# Designing a minibinder against H-NS, variant by variant

The target is the histone family nucleoid-structuring protein H-NS from Pseudomonadota, possibly a single domain of it.

Target sequence: MADIVTLKAICEELKLDPREARERLRAAASDPKANPELANSRKPRTPWQWVKGSNAEKEAKKVLWEPKK

Starting binder sequence: SMSEEEKEKIIEVFKERLAALIAAAEEFAKQNGLKISYAENEILANEYVQIVVESIVAEYGVSEEDGNIIYSLAEDAYDEMYQ

Predicted starting complex, target first:
């Protein structure tokens, strides 16, 4: 049984503003060399959400945990 | 491509249509003895945001690039409206 992790849930866990988080994720997804699983999971105009435990979720959390560069 | 003023106008249309869609869905659910909470069901809320944006993209005939920008603005607007 697959669970879905949403961006809002991650932001609550990490105490992040969802607007800022979406900006970071858009930038990261535009760099498939650095973030291949995150970039590969993206379709235009779809919600930020992932299968729990997926590599894309792990990359998303990594991106959001890092300080803004 | 769309100007910043045109994007702002489209986002106001988005806000109006999303609010109307959510209100209609909640009233329909109430009339049929169902409960819907968009605050507790982010997945459902995100589907409605996506539906309204796709409807606007189709109606206004905007480019794919502009449609993607509109969707990003719509996600931010939803957060402002409901949480």
């Amino acid at each position: 049984m697959a669970d879905i992790v949403t961006l809002k849930a991650i932001c609550e866990e990490l105490k992040l503003d969802p607007r800022e988080a979406r900006e970071r994720l858009r930038a990261a997804a535009s760099d498939p060399k650095a973030n291949p699983e995150l970039a590969n999971s993206r379709k235009p105009r779809t919600p930020w959400q992932w299968v729990k435990g997926s590599n894309a979720e792990k990359e998303a959390k990594k991106v959001l945990w890092e300080p803004k560069k | 491509s769309m100007s910043e003023e045109e994007k702002e106008k489209i986002i106001e249309v988005f806000k109006e249509r999303l609010a109307a869609l959510i209100a209609a869905a909640e009233e329909f659910a109430k009339q049929n003895g169902l409960k819907i909470s968009y605050a507790e069901n982010e997945i459902l809320a995100n589907e409605y945001v996506q539906i309204v944006v796709e409807s606007i993209v189709a109606e206004y005939g905007v480019s794919e690039e502009d449609g993607n920008i509109i969707y990003s603005l719509a996600e931010d607007a939803y957060d402002e409206m409901y949480q």

All structures here are modeled, and the effects on binding are estimates that no experiment has tested.

## Variant 1: Glu42Met and Asp76Ile

Mutations are made in the template, the best binder so far, which is initially the starting design. Its Glu42 packs against target Thr6 and Lys8, hydrogen-bonding to Thr6 and the Lys8 backbone. Its Asp76 forms salt bridges with target Arg19 and Arg22. In what direction, if any, would Glu42Met and Asp76Ile move binding?

Prediction: Sharply downward. The model cannot place this binder reliably. Hydrophobic side chains can supply neither hydrogen bonds nor charge pairs, which probably explains the loss.

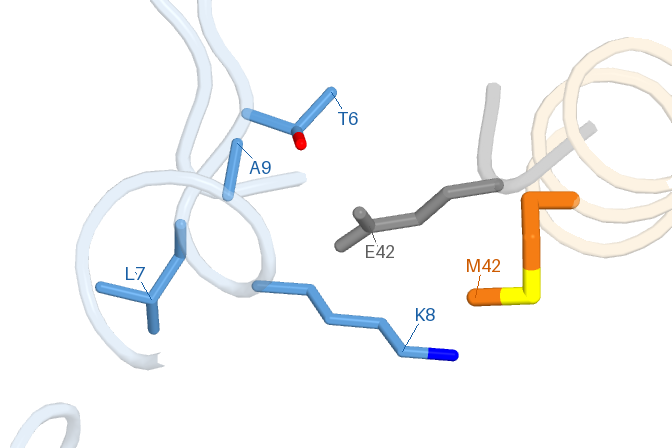
Glu42Met near target Thr6 and Lys8, laid onto the template's pose, with the old side chain gray, the new one orange and target residues blue. Here and below, any dashes link polar atoms that lie close in one sampled model; the discussion ignores those that don't recur across predictions.

## Variant 2: Glu64Gln and Ser72Gly

Binder Glu64 forms a salt bridge with target Arg45, while Ser72 just grazes target Arg26. Are Glu64Gln and Ser72Gly together affinity-enhancing, affinity-reducing or affinity-neutral?

Prediction: Strongly affinity-reducing. Gln64 holds Arg45 only through a backbone hydrogen bond, Gly72 makes no lasting contact, and binder Glu42 loses its bond to the target's Lys8 backbone. The missing charge may matter, as may glycine's tendency to destabilize helices.

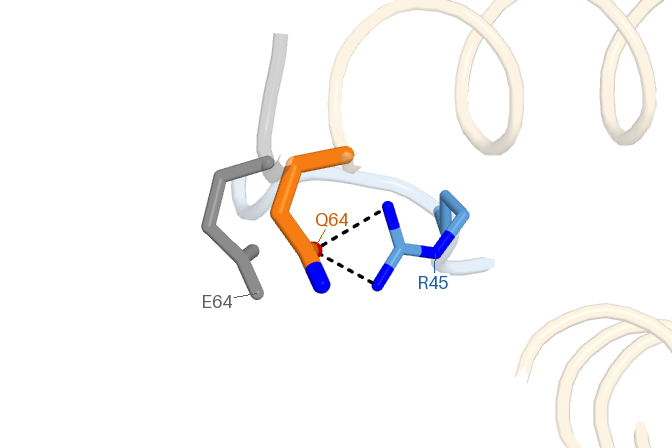
Glu64Gln beside target Arg45.

## Variant 3: Gln50Ile, Tyr71Phe and Glu80Ala

Binder Gln50 hydrogen-bonds to the backbone of target Arg45, Tyr71 rests against target Arg45 and Thr46, and Glu80 makes no lasting contact. What is the binding outcome of Gln50Ile, Tyr71Phe and Glu80Ala?

Prediction: A large reduction. No dependable binding mode emerges. Removing both the glutamine amide and the tyrosine hydroxyl may leave the target's loop short of polar partners.

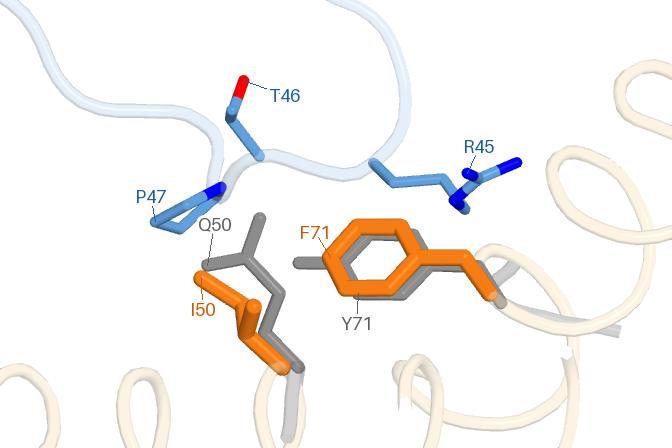
Tyr71Phe and Gln50Ile near target Arg45, Thr46 and Pro47.

## Variant 4: Ser72Ala and Glu75Leu

Binder Ser72 lightly brushes target Arg26, and Glu75 lies against target Arg22 in a salt bridge. Are Ser72Ala and Glu75Leu good or bad for binding?

Prediction: Very bad. The binder's position becomes uncertain. Leucine cannot balance an arginine's charge, making it a likelier cause than the small change at 72.

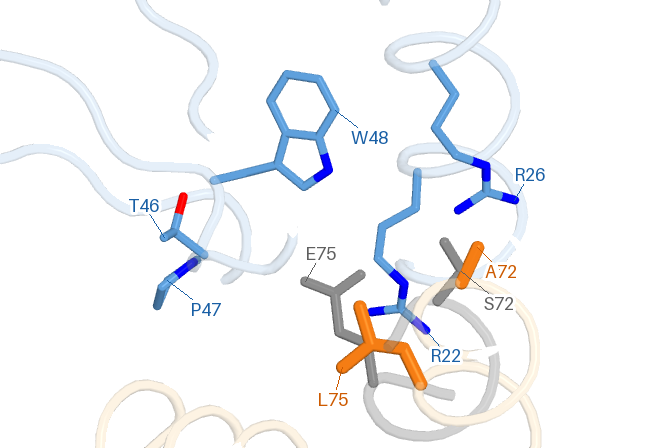
Glu75Leu and Ser72Ala near target Arg22, Arg26 and Trp48.

## Variant 5: Ile43Tyr and Glu75Lys

Binder Ile43 makes a hydrophobic contact with Ile4 on a target strand, and Glu75 pairs with target Arg22. With Ile43Tyr and Glu75Lys, would the binder lose its grip?

Prediction: Yes, its grip would loosen greatly. The model finds no convincing arrangement. Lysine would put a positive charge beside Arg22, and tyrosine may crowd Ile4.

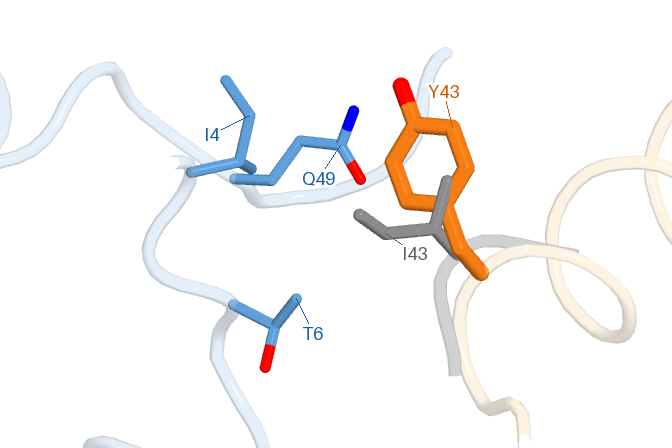
Ile43Tyr near target Ile4, Thr6 and Gln49, overlaid on the template's pose.

## Variant 6: Ile43Val and Glu75Lys

The same binder residues change: Ile43, which touches target Ile4, and Glu75, the partner of target Arg22. Do Ile43Val and Glu75Lys compromise binding relative to the template?

Prediction: Yes, severely. Again the complex is poorly defined. A similar loss with either a large or a small residue at 43 points toward the shared charge reversal, although Ile43 could also be intolerant of change.

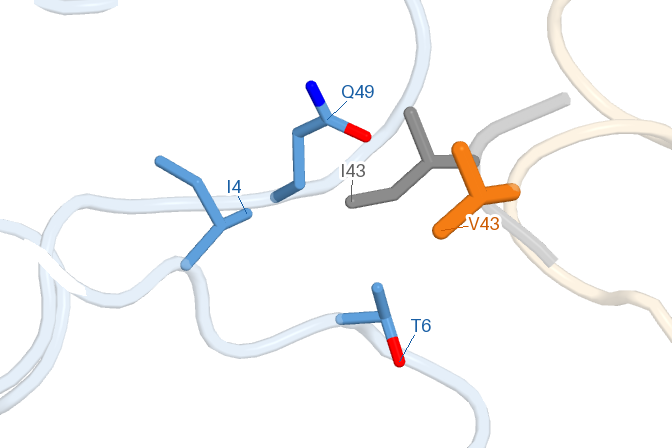
Ile43Val near target Ile4, Thr6 and Gln49, overlaid on the template's pose.

## Variant 7: Glu42Asp and Ser72His

Binder Glu42 hydrogen-bonds to target Thr6 and the Lys8 backbone, while Ser72 scarcely reaches target Arg26. Which way, if any, would Glu42Asp and Ser72His move binding?

Prediction: Upward. Asp42 keeps the Thr6 bond and the packing on both residues, and trades the backbone bond for a salt bridge with Lys8. His72 packs against Arg26. The shorter acid may meet the lysine's charge better, and the ring offers arginine more surface; either could account for the gain. This variant becomes the template.

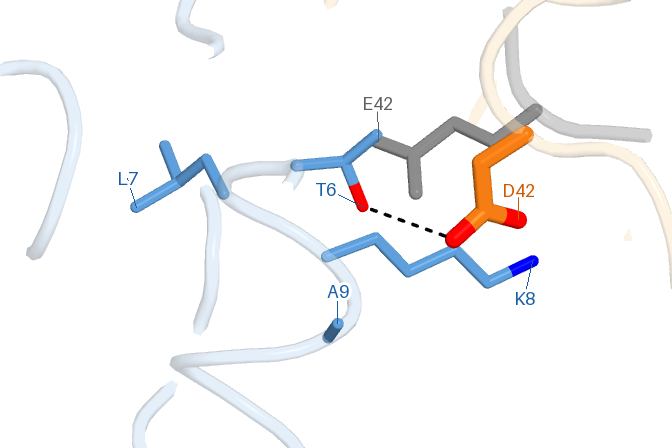
Glu42Asp near target Thr6 and Lys8.

## Variant 8: Tyr71Trp and Glu75Trp

Binder Tyr71 packs against target Arg45 and Thr46 and now hydrogen-bonds to the Thr46 backbone. Glu75 pairs with target Arg22. Would Tyr71Trp and Glu75Trp enhance affinity, reduce it or leave it alone?

Prediction: They reduce it greatly. Trp71 extends its packing to target Pro47 and Trp75 still lies against Arg22, but the hydrogen bond and salt bridge disappear. Extra surface apparently cannot replace these polar interactions.

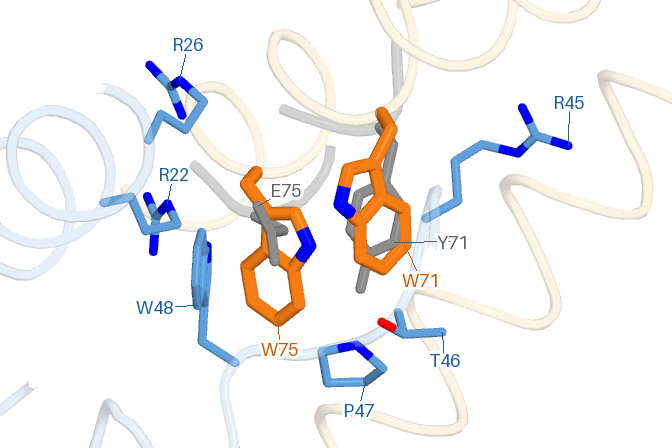
Tyr71Trp and Glu75Trp near target Arg22, Arg45, Thr46 and Pro47.

## Variant 9: Asn68Asp and Leu73Ala

Binder Asn68 hydrogen-bonds to target Arg45, while Leu73 has no regular partner on the target. What do Asn68Asp and Leu73Ala do to binding?

Prediction: No meaningful shift. Asp68 forms a salt bridge with Arg45, and Ala73 stays out of contact. Binder Val57 also packs against Arg45, and Glu75 gains a backbone hydrogen bond with target Arg22. Arg45 already has acidic partners in binder Glu54 and Glu64, so another may add little. The template is unchanged.

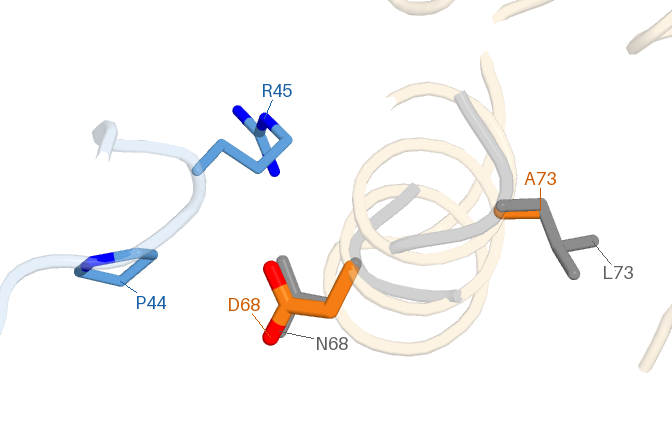
Asn68Asp and Leu73Ala, shown with target Pro44 and Arg45.

## Variant 10: Ala39Thr and Asp42His

Binder Ala39 makes no lasting target contact. Asp42 hydrogen-bonds to target Thr6 and pairs with target Lys8. Are Ala39Thr and Asp42His good or bad for binding?

Prediction: Good. Thr39 brushes target Ile4. His42 gives up both polar links but packs across target Thr6, Lys8 and Ala9 and hydrogen-bonds to target Glu12. Binder Asp79 picks up a salt bridge with Lys8, and Glu75 a backbone hydrogen bond with target Arg22. Broader coverage, with Lys8 still paired, may explain the gain. Both mutations enter the template.

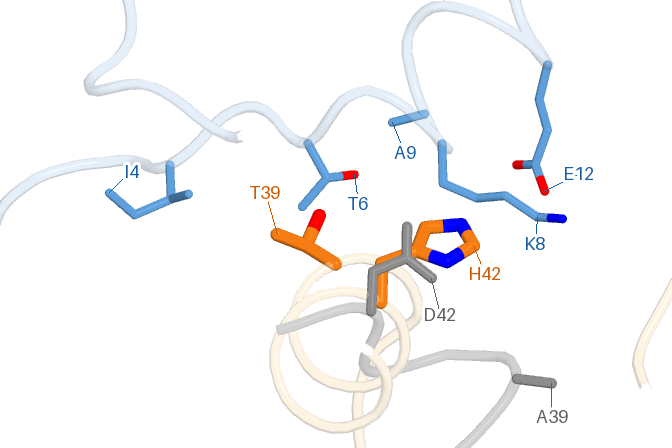
Asp42His and Ala39Thr near target Ile4, Thr6, Lys8, Ala9 and Glu12.

## Variant 11: Asn68Asp and Asp79Glu

Binder Asn68 hydrogen-bonds to target Arg45. Asp79 rests on target Pro18 and pairs with both Lys8 and Arg22. Would Asn68Asp and Asp79Glu loosen the binder's grip?

Prediction: Yes, considerably. Glu79 keeps Pro18 and Arg22 but loses Lys8, and Asp68 bonds to the Arg45 backbone instead of forming a salt bridge. Binder Glu64 and Tyr71 lose backbone hydrogen bonds with target Arg45 and Thr46. Since Asn68Asp was tolerated in variant 9, the longer acid at 79 is the likelier cause, though the template has since changed.

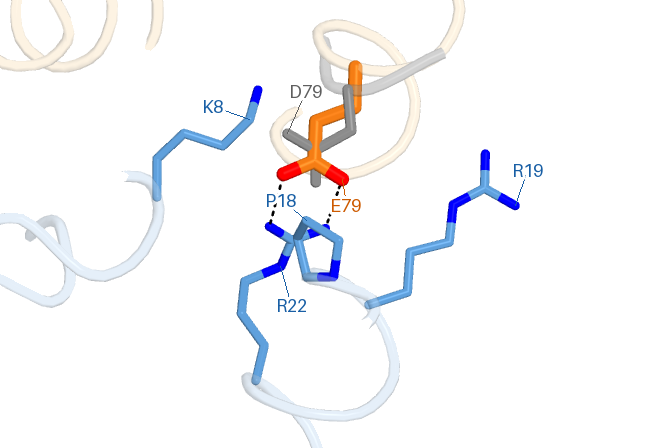
Asp79Glu among target Lys8, Pro18, Arg19 and Arg22.

## Variant 12: Tyr71Val and Asp79Met

Binder Tyr71 lies against target Arg45 and Thr46, bonding to the latter's backbone, and Asp79 links target Lys8 and Arg22. Do Tyr71Val and Asp79Met weaken binding relative to the template?

Prediction: Yes, greatly. The binder has no well-defined placement. Valine lacks tyrosine's reach and hydroxyl, and methionine has no charge, so two separate anchors probably suffer.

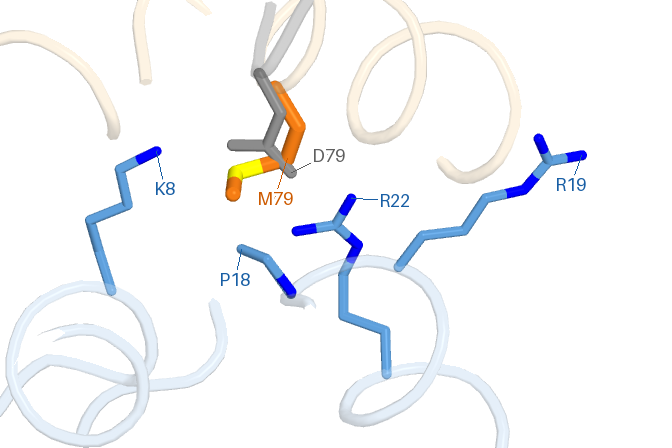
Asp79Met near target Lys8, Pro18 and Arg22, overlaid on the template's pose.

## Variant 13: Val57Ile and Asn68Ala

Binder Val57 grazes target Arg45, and Asn68 hydrogen-bonds to it. In what direction, if any, would Val57Ile and Asn68Ala shift binding?

Prediction: Far downward. The modeled docking is unreliable. Alanine removes a polar partner of Arg45, and the larger isoleucine may crowd the same arginine.

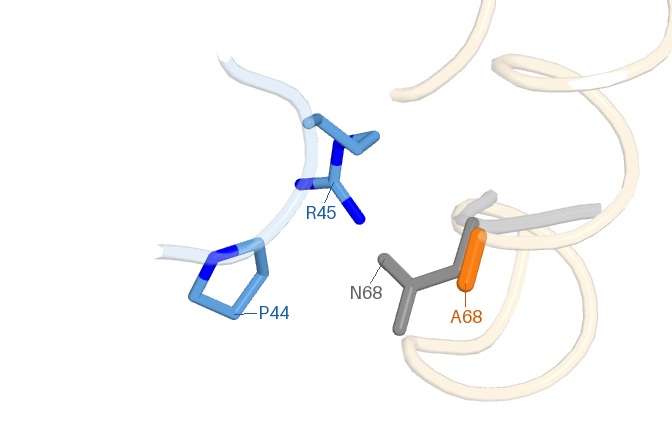
Asn68Ala near target Pro44 and Arg45, overlaid on the template's pose.

## Variant 14: Asn68His and Glu75Tyr

Binder Asn68 bonds to target Arg45, while Glu75 holds target Arg22 through packing, a salt bridge and a backbone hydrogen bond. Are Asn68His and Glu75Tyr affinity-enhancing, affinity-reducing or affinity-neutral?

Prediction: Strongly affinity-reducing. No trustworthy complex forms in the model. Tyrosine, like tryptophan earlier, lacks the negative charge Arg22 seems to need, and histidine may fit poorly beside Arg45.

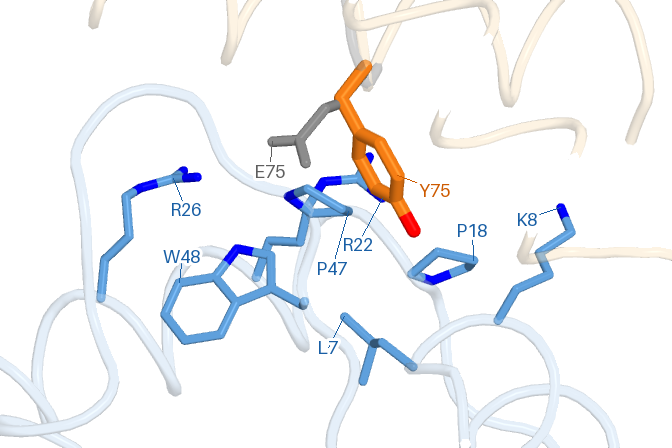
Glu75Tyr near target Arg22, Arg26 and Trp48, overlaid on the template's pose.

## Variant 15: Glu26Leu, Tyr38Lys and His42Asp

Binder Glu26 has no lasting target contact. Tyr38 and His42 both hydrogen-bond to target Glu12, and His42 also covers target Thr6, Lys8 and Ala9. What is the binding outcome of Glu26Leu, Tyr38Lys and His42Asp?

Prediction: An improvement. Lys38 forms a salt bridge with Glu12, despite sitting near the like-charged Lys8. Asp42 packs against Lys8 and pairs with it, while binder Asp79 loses that link. Leu26 remains out of contact. Matching both target charges may be the advantage, but no single mutation can be credited. All three join the template.

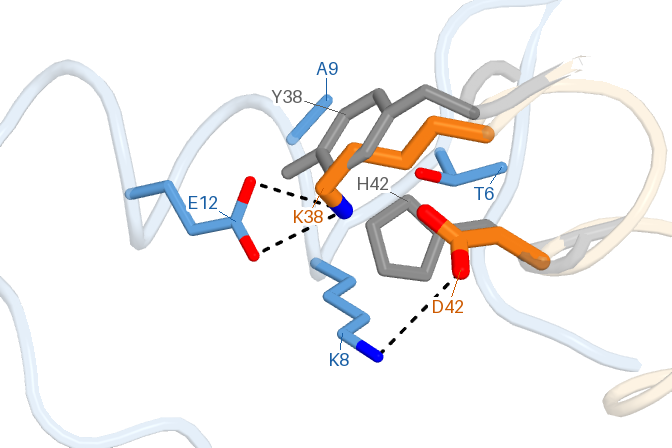
His42Asp and Tyr38Lys near target Lys8 and Glu12.

## Variant 16: Asp42Tyr and Glu64Gln

Binder Asp42 pairs with target Lys8, and Glu64 holds target Arg45 by a salt bridge and a backbone hydrogen bond. Are Asp42Tyr and Glu64Gln good or bad for binding?

Prediction: Neither good nor bad. Both salt bridges go, but Gln64 keeps the backbone bond, and Tyr42 spreads across target Thr6, Lys8, Ala9 and Glu12, hydrogen-bonding to the last. Binder Lys38 also no longer sits close to Lys8. Gains may offset losses here, or Glu64Gln may be mild, which would implicate Ser72Gly in variant 2. The template stays.

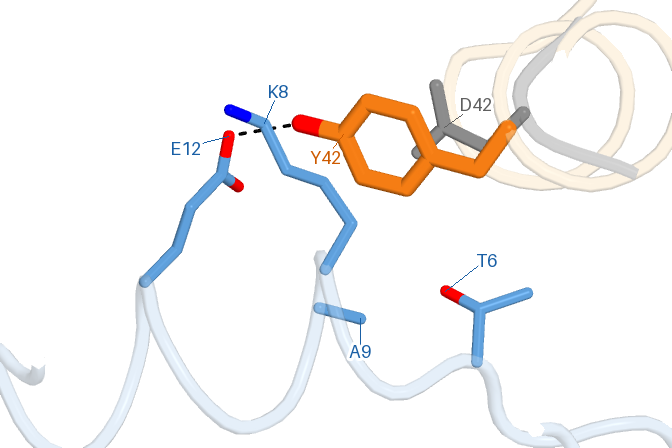
Asp42Tyr near target Thr6, Lys8, Ala9 and Glu12.

## Variant 17: Asn68Ile and Glu75Asn

Binder Asn68 hydrogen-bonds to target Arg45, and Glu75 forms a salt bridge with target Arg22. With Asn68Ile and Glu75Asn, would the binder lose its hold?

Prediction: Yes, by a wide margin. The model cannot settle on a placement. Isoleucine's side chain cannot hydrogen-bond, and asparagine is shorter than glutamate and uncharged, so both arginines probably lose a partner.

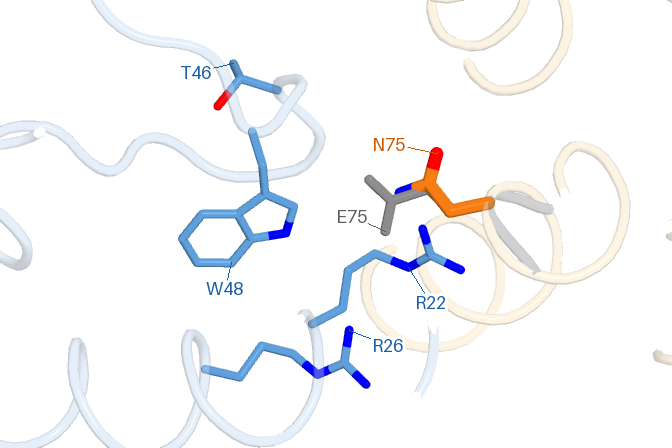
Glu75Asn near target Arg22 and Arg26, overlaid on the template's pose.

## Variant 18: Ile43Val, His72Arg and Asp76Glu

Binder Ile43 packs against target Ile4 and His72 against target Arg26, while Asp76 pairs with target Arg19 and Arg22. Do Ile43Val, His72Arg and Asp76Glu compromise binding?

Prediction: Yes, severely. The binding mode is left uncertain. Arg72 would bring positive charge to an arginine-rich surface, valine offers less packing, and the longer Glu76 may misalign its salt bridges. Any of these could be responsible.

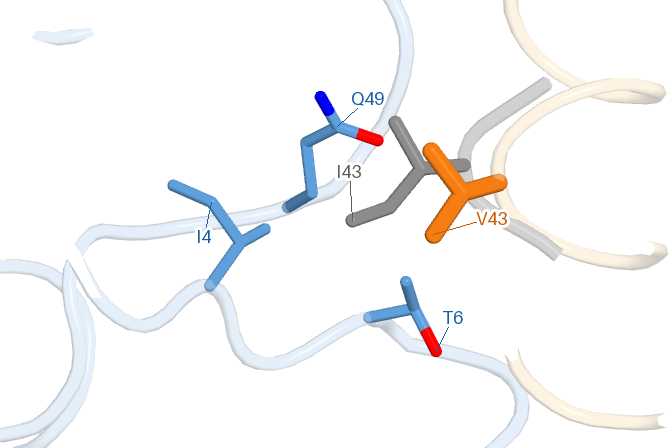
Ile43Val near target Ile4, Thr6 and Gln49, overlaid on the template's pose.

## The final design

The best design is variant 15, predicted to bind far better than the starting binder and with a confidently modeled interface. It carries Glu26Leu, Tyr38Lys, Ala39Thr, Glu42Asp and Ser72His.

Final binder sequence: SMSEEEKEKIIEVFKERLAALIAAALEFAKQNGLKISKTENDILANEYVQIVVESIVAEYGVSEEDGNIIYHLAEDAYDEMYQ

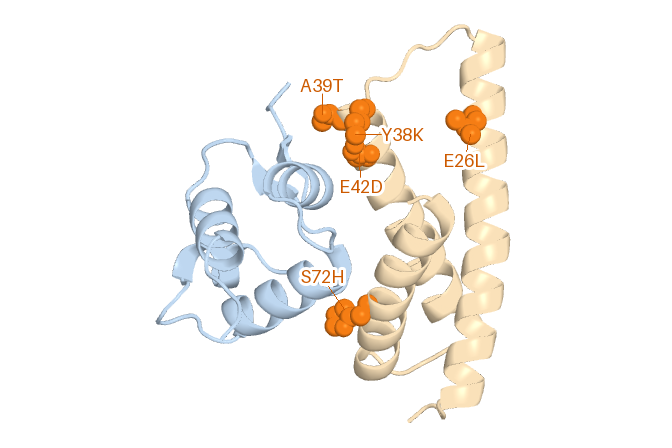
The whole final complex, with the target pale blue, the binder pale orange and side chains that differ from the start as orange spheres.

## What this target wants from a binder

Every variant combines mutations, so preferences at single positions are inferences. The predictions favor acids on the binder's third helix facing target Arg19 and Arg22: Glu75, Asp76 and Asp79. Every variant replacing one of them scores far worse in the models, even those that only lengthen aspartate to glutamate at 76 or 79. Nearby, His72 offers a ring to target Arg26.

Around target Arg45, the predictions favor a polar cradle of binder Gln50, Glu54, Glu64 and Asn68, with Tyr71 supplying packing and a hydrogen bond to the target's Thr46 backbone. Gln64 and Asp68 are each tolerated in one setting. Binder Asn46 adds contacts with target Pro47 and Gln49.

The patch around target Lys8 and Glu12 appears the most adaptable. Binder Lys38 and Asp42 match its charges, and histidine or tyrosine at 42 can cover it instead. Ile43 is best kept as the hydrophobic partner of target Ile4.

The predictions argue against placing positive charge opposite the target's arginines, swapping their polar partners for hydrophobic bulk, or putting glycine in the contacting helix.